# Editing a minibinder against an XRE family transcriptional regulator

The target is an XRE family transcriptional regulator from Pseudomonadota, or possibly one domain of it.

Target sequence: MIKKEPGTVFGRRLRAARLRADIPQDTLGVKIGLDEGTASARVSRYETGVHEPPFGIAVKLAAALRIPAAYFYCEDDELADVVLVWGRLTKSERKRIKPLITEELEKAKGAG

Starting binder sequence: HLTEEERLLLAEIRALKRFGAHAAAVWRSDGPDDPEEANRKAALYQRQLNQAFRNYSDFVRRQ

This is the structural model for those sequences.
């Protein structure tokens, strides 16, 4: 089967996340505040890469899909997977990871 | 002492943190006060995130 490639990284990620969430384009568009009459067309244009939404809209799409906004901009599929995992971690889990890495960076700065 | 691999992973985490903080700020304001600036910061932070990942991936492949 020949898969039609979306025109942008944003479009590919949006479509993948929307399909994973099993939500129609018009429903997603209405959920983020787009006019009912144009919601499906506008989301479709974001997915096909005709338009990339302004960041304010990207943030609303991410919230509606319950994913990090950064996911839409991950050029590499492996990075995208990592970002999705990061988004599902609790605040406590993230706090535990970041200080360990930051502490190691502080040690390296002292070394030169 | 951080290894090169550890340094590259930390750059990736810092890029994620910057992007997330920017997204959270835009969300809290119910849209940005300056949409052009919000787009510019998002573009900068996405470039930083993707570059940090590429640097790490390139390093791993060379090992």
């Amino acid at each position: 089967m020949i898969k039609k490639e979306p025109g942008t990284v944003f479009g590919r990620r949006l479509r993948a996340a929307r399909l994973r969430a099993d939500i129609p384009q018009d429903t997603l568009g209405v959920k983020i505040g787009l006019d009912e009459g144009t919601a499906s067309a506008r989301v479709s244009r974001y997915e096909t890469g005709v338009h990339e939404p302004p960041f304010g809209i990207a943030v609303k799409l991410a919230a509606a899909l319950r994913i990090p906004a950064a996911y839409f901009y991950c050029e590499d599929d492996e990075l995208a997977d990592v970002v999705l995992v990061w988004g599902r971690l609790t605040k406590s889990e993230r706090k535990r990871i970041k200080p360990l890495i930051t502490e190691e960076l502080e040690k390296a700065k002292g070394a030169g | 002492h951080l290894t090169e691999e550890e340094r590259l992973l930390l750059a990736e985490i810092r890029a994620l943190k910057r992007f997330g903080a920017h997204a959270a700020a835009v969300w809290r304001s119910d849209g940005p006060d300056d949409p052009e600036e919000a787009n510019r910061k998002a573009a900068l932070y996405q470039r930083q995130l993707n570059q940090a990942f590429r640097n790490y991936s390139d390093f791993v492949r060379r090992q």

All structures and binding effects described here come from computation rather than measurement.

1. What does R14E, a charge reversal in the binder's first helix, do to the starting design? Prediction: The candidate scores far below its parent. Binder R14 lies against target L105, while the glutamate version cannot be placed reliably. The shorter, acidic side chain may lose that packing or be repelled by nearby target K98. The starting design remains the parent.

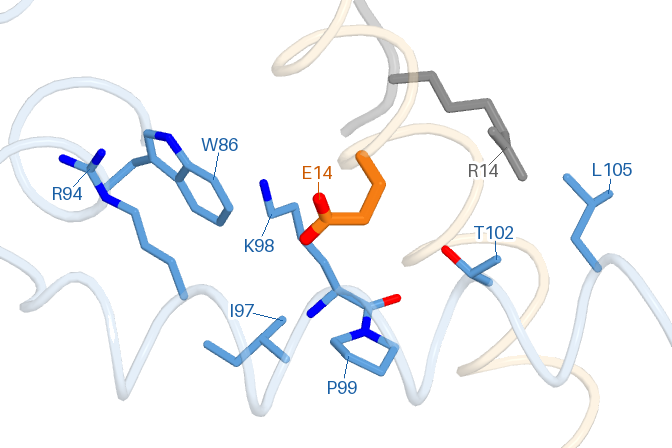
R14E overlaid on the parent's pose, with the old side chain gray, the new one orange and target residues, including K98 and L105, blue. These views use one predicted model apiece and draw its polar contacts as dashes; some don't hold up in repeat predictions, and the text doesn't count them.

2. How does N39R, in the second helix, fare? Prediction: Predicted affinity decreases sharply. Binder N39 hydrogen-bonds to the backbone of target F55, and with arginine no dependable complex emerges. Arginine is probably too long to reproduce a bond made at asparagine's short reach.

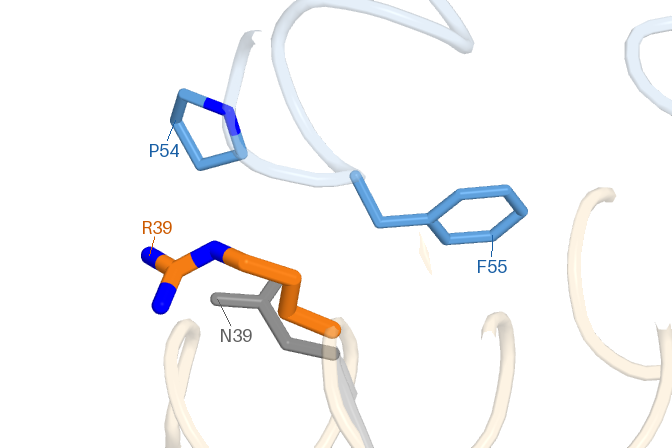
N39R on the parent's pose, beside target P54 and F55.

3. Does adding a hydroxyl to the first helix with A23S matter? Prediction: The edit is predicted to impair binding severely. Binder A23 rests against target F55, and the serine version has no well-defined placement. A hydroxyl pressed against this aromatic ring would plausibly give up water without finding a hydrogen-bond partner.

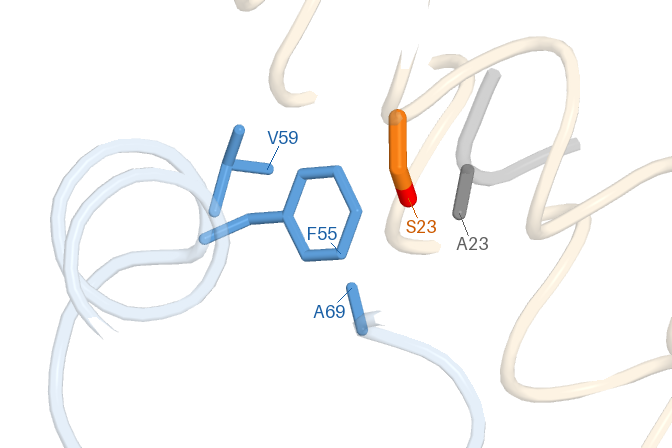
A23S with target F55, V59 and A69.

4. What about H1W, in the binder's opening loop? Prediction: It scores about level with the parent and is not kept. Binder H1 has no lasting contact, and tryptophan only grazes target A108 and K109, apparently too lightly to matter.

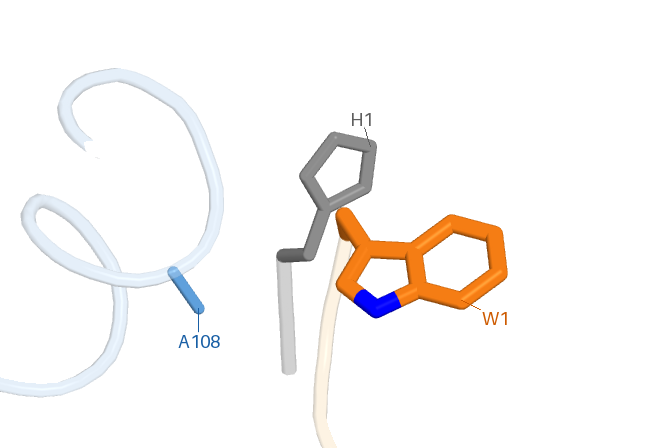
H1W near target A108, with the parent overlaid on the candidate's pose.

5. What follows from F53Y in the second helix? Prediction: Predicted affinity decreases steeply. Binder F53 sits against target D76, E78 and L79, but the tyrosine version's binding mode is uncertain. Since the only addition is a hydroxyl, the site may lack room at the ring's tip.

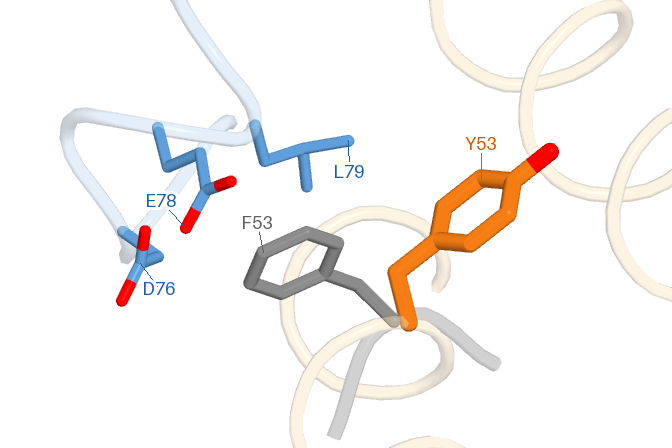
F53Y on the parent's pose, among target D76, E78 and L79.

6. How do H1Q in the opening loop and K17L in the first helix do together? Prediction: The pair scores far below the parent. Binder H1 makes no stable contact and K17 only brushes target K98, yet the candidate has no trustworthy placement. These contacts do not explain the drop, and neither edit is tested alone.

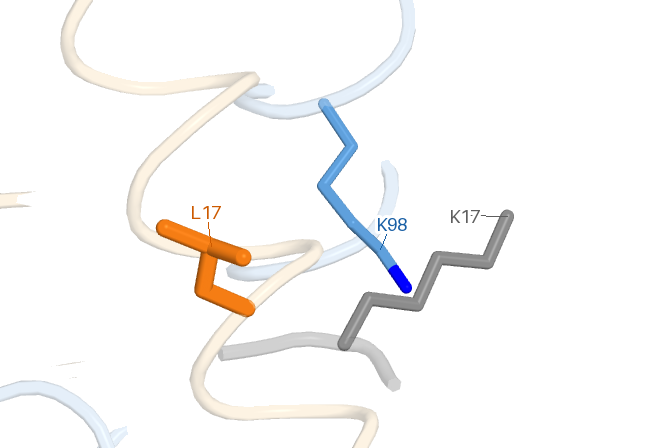
K17L on the parent's pose, near target K98.

7. And if K17L is paired with F53V in the second helix? Prediction: This combination is predicted to impair binding greatly, and its bound geometry is unresolved. Valine probably cannot cover target D76, E78 and L79 as binder F53 does. However, K17L also appears in the previous candidate, so the loss cannot be assigned to F53V.

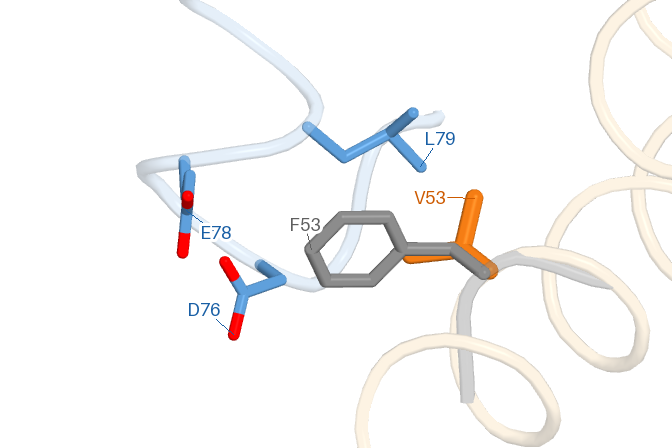
F53V on the parent's pose, with target D76, E78 and L79.

8. What does K17A do on its own? Prediction: Predicted affinity decreases markedly, and no reliable complex forms in the model. The light touch of binder K17 on target K98 does not account for this. Every candidate that removes the lysine does badly, suggesting that its charge or length matters in this parent.

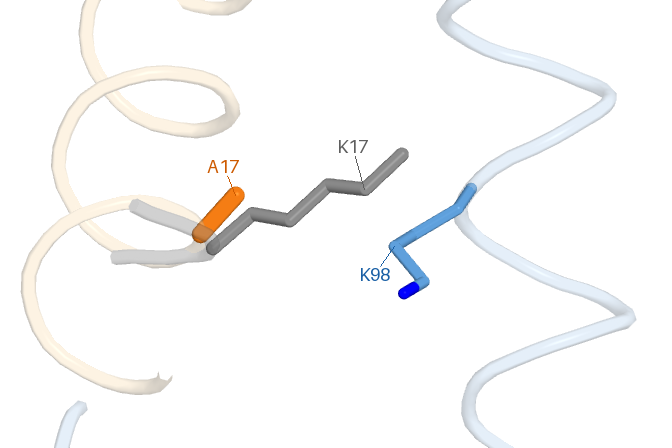
K17A on the parent's pose, next to target K98.

9. What comes of S57R, late in the second helix? Prediction: The candidate scores above the parent. Binder S57 has no consistent partner, whereas arginine forms a salt bridge with target D76. A long, positive side chain seems well suited to reaching this acidic loop. S57R is carried forward in the new parent.

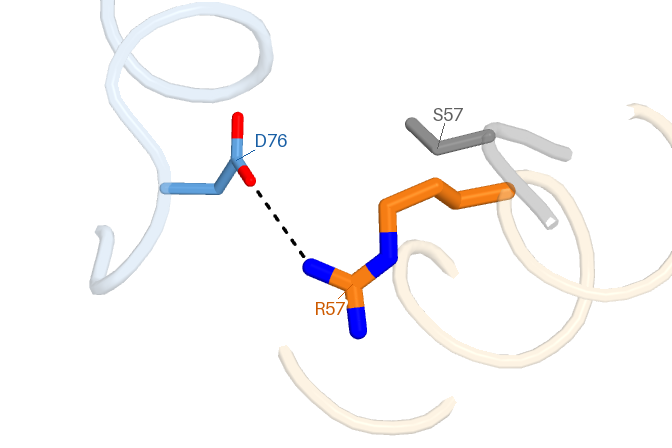
S57R with target D76.

10. How does the second helix take L49Y? Prediction: The edit is predicted to impair binding badly. Binder L49 meets target L79 in a hydrophobic contact, while the tyrosine version finds no convincing position. Its larger, rigid ring may not fit the space leucine occupies.

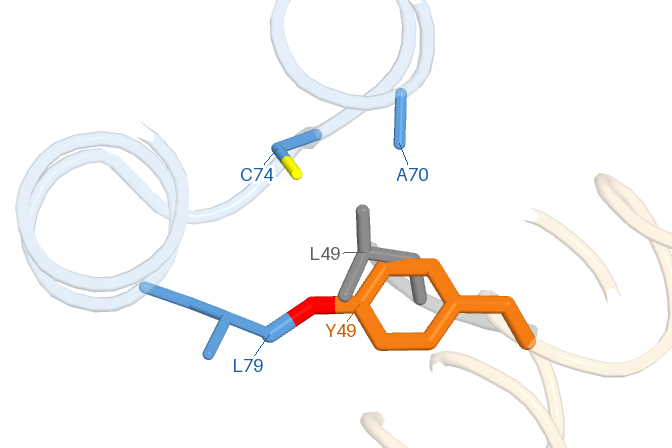
L49Y on the parent's pose, near target A70, C74 and L79.

11. What happens when Q46A shortens a side chain in the middle of the second helix? Prediction: Predicted affinity increases greatly. Both glutamine and alanine lie against target Y73, so the partner is unchanged. Alanine may let the helix settle against the ring without burying a polar amide, and it also favors helical structure. Q46A joins S57R in the parent.

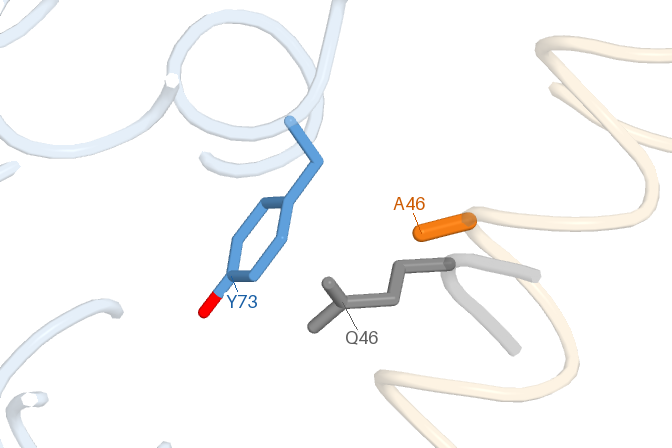
Q46A beside target Y73.

12. What is the effect of W27R, toward the end of the first helix? Prediction: Predicted affinity is roughly unchanged. Binder W27 covers target V59, K60 and A63, while arginine retains only V59. Elsewhere, binder L10 trades target I101 for K98, and binder L2 leaves target L105. The broad tryptophan contact appears dispensable, though the parent keeps W27.

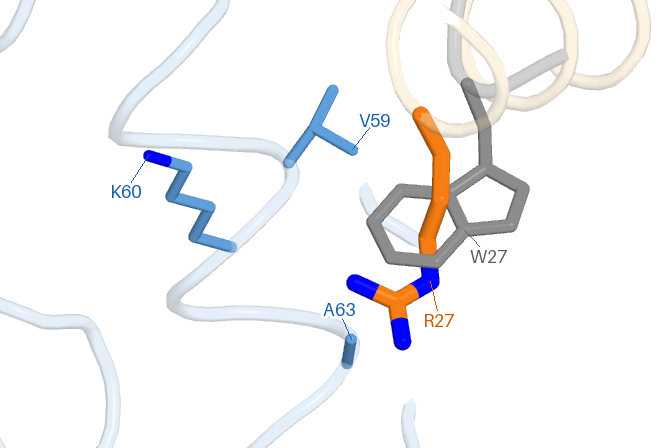
W27R with target V59, K60 and A63.

13. What do two phenylalanines bring, L2F in the opening loop and E12F in the first helix? Prediction: Together they are predicted to improve binding. Binder E12 barely reaches target L79 and V82, whereas F12 nestles against both and I101. Binder position 2 gives up its contacts with target E104 and L105. Other contacts shift too: binder E5 gains a salt bridge to target K98, binder L9 meets the same lysine, and binder F53 exchanges target D76 for L105. Binder L10 and L16 lose target I101 and V83, respectively. Covering a hydrophobic patch with F12 is a plausible explanation, but neither edit is isolated. Both are carried forward.

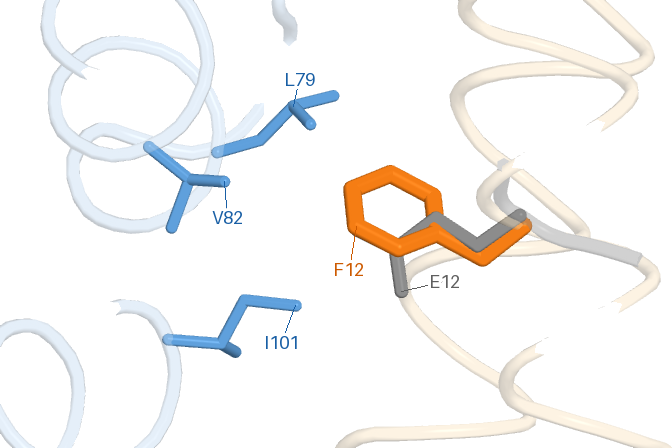
E12F among target L79, V82 and I101, with the parent overlaid on the candidate's pose.

14. Does A42M, a longer side chain in the second helix, change anything? Prediction: It scores about the same as the parent. Binder A42 touches target F55, and methionine adds target Y73, while binder N39 loses contact with target P54. There seems to be room for methionine but no net benefit, so A42 stays.

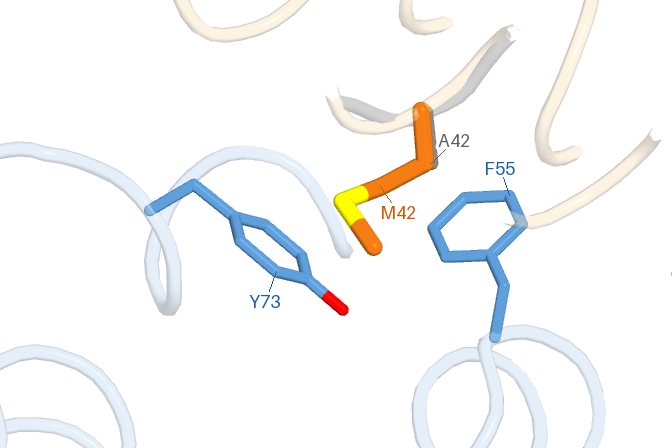
A42M with target F55 and Y73.

15. How does F53I compare with the parent? Prediction: It scores below it. Binder F53 now spans target E78, L79 and L105, but isoleucine reaches only L79. Binder K17 and N39 also lose target W86 and P54, respectively, and binder R54 loses its salt bridge to target D76. Taken with the other replacements here, this suggests a site that prefers a broad ring without a hydroxyl.

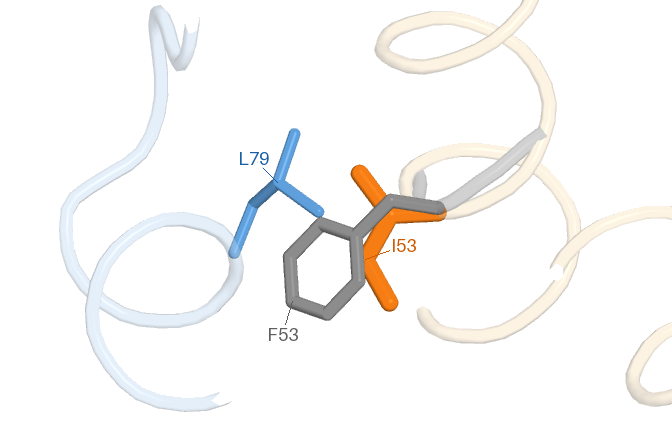
F53I beside target L79, with the parent overlaid on the candidate's pose.

16. What if N50M replaces a polar side chain in the second helix with a nonpolar one? Prediction: Predicted affinity holds about steady. Binder N50 hydrogen-bonds to the backbone of target Y73 and E75, whereas methionine leans on target D76 and L79. Binder A38 and A42 pick up target F55 and Y73, respectively, as binder N39 and R54 let go of target P54 and D76. New packing may offset the lost polar bonds. The parent retains N50.

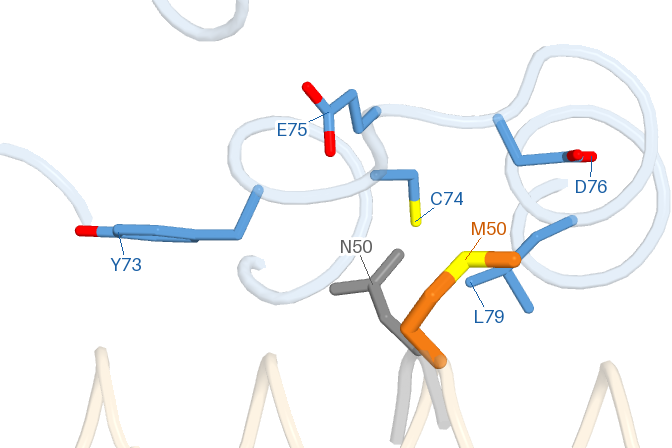
N50M with target Y73, C74, E75, D76 and L79.

17. What results from I13Q, which puts an amide in the first helix? Prediction: The candidate scores on a par with the parent. Binder I13 contacts target W86 and I97, and glutamine keeps only I97. Binder F12 gains target I97, while binder K17 loses target W86, and binder F53 and R61 both lose target L105. The contacts do not make clear why these losses cost so little. The edit is not adopted.

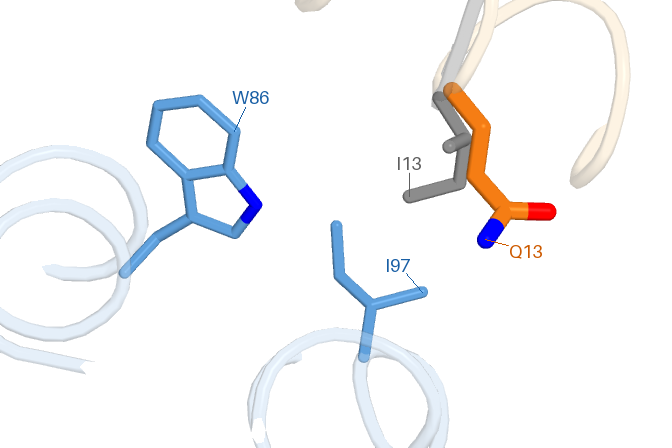
I13Q with target W86 and I97.

The best design overall is candidate 13, which carries L2F, E12F, Q46A and S57R. It scores far above the starting design, and its interface is modelled with confidence.

Final binder sequence: HFTEEERLLLAFIRALKRFGAHAAAVWRSDGPDDPEEANRKAALYARQLNQAFRNYRDFVRRQ

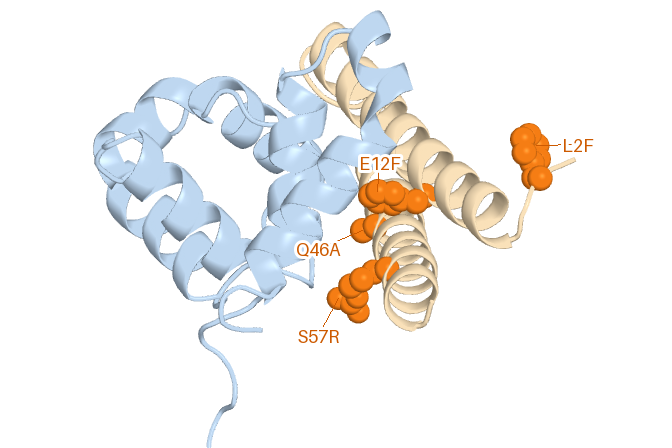
The whole final complex, with the target pale blue, the binder pale orange and the side chains changed by L2F, E12F, Q46A and S57R as orange spheres.

The predictions favor close, mostly nonpolar packing around target F55 and Y73, supplied by binder F19, H22, A23, V26, A42 and A46. Alanine is preferred over serine at binder position 23 and over glutamine at 46. Beside this patch, binder N39 offers a short hydrogen-bonding side chain to the target backbone.

Around target L79, they favor leucine at binder position 49 and phenylalanine at 53. Phenylalanine at 12 extends this hydrophobic surface, although its benefit is seen only together with L2F. The target's acidic E75, D76 and E78 are met by binder R54, R57 and R61, with direct evidence for arginine at 57.

The predictions argue against added hydroxyls at binder positions 23 and 53, a smaller branched residue at 53, tyrosine at 49, arginine at 39, glutamate at 14 and removal of K17. Most of these are tested only in the starting design. Binder positions 1, 13, 27, 42 and 50 each tolerate a quite different side chain with little change in predicted affinity.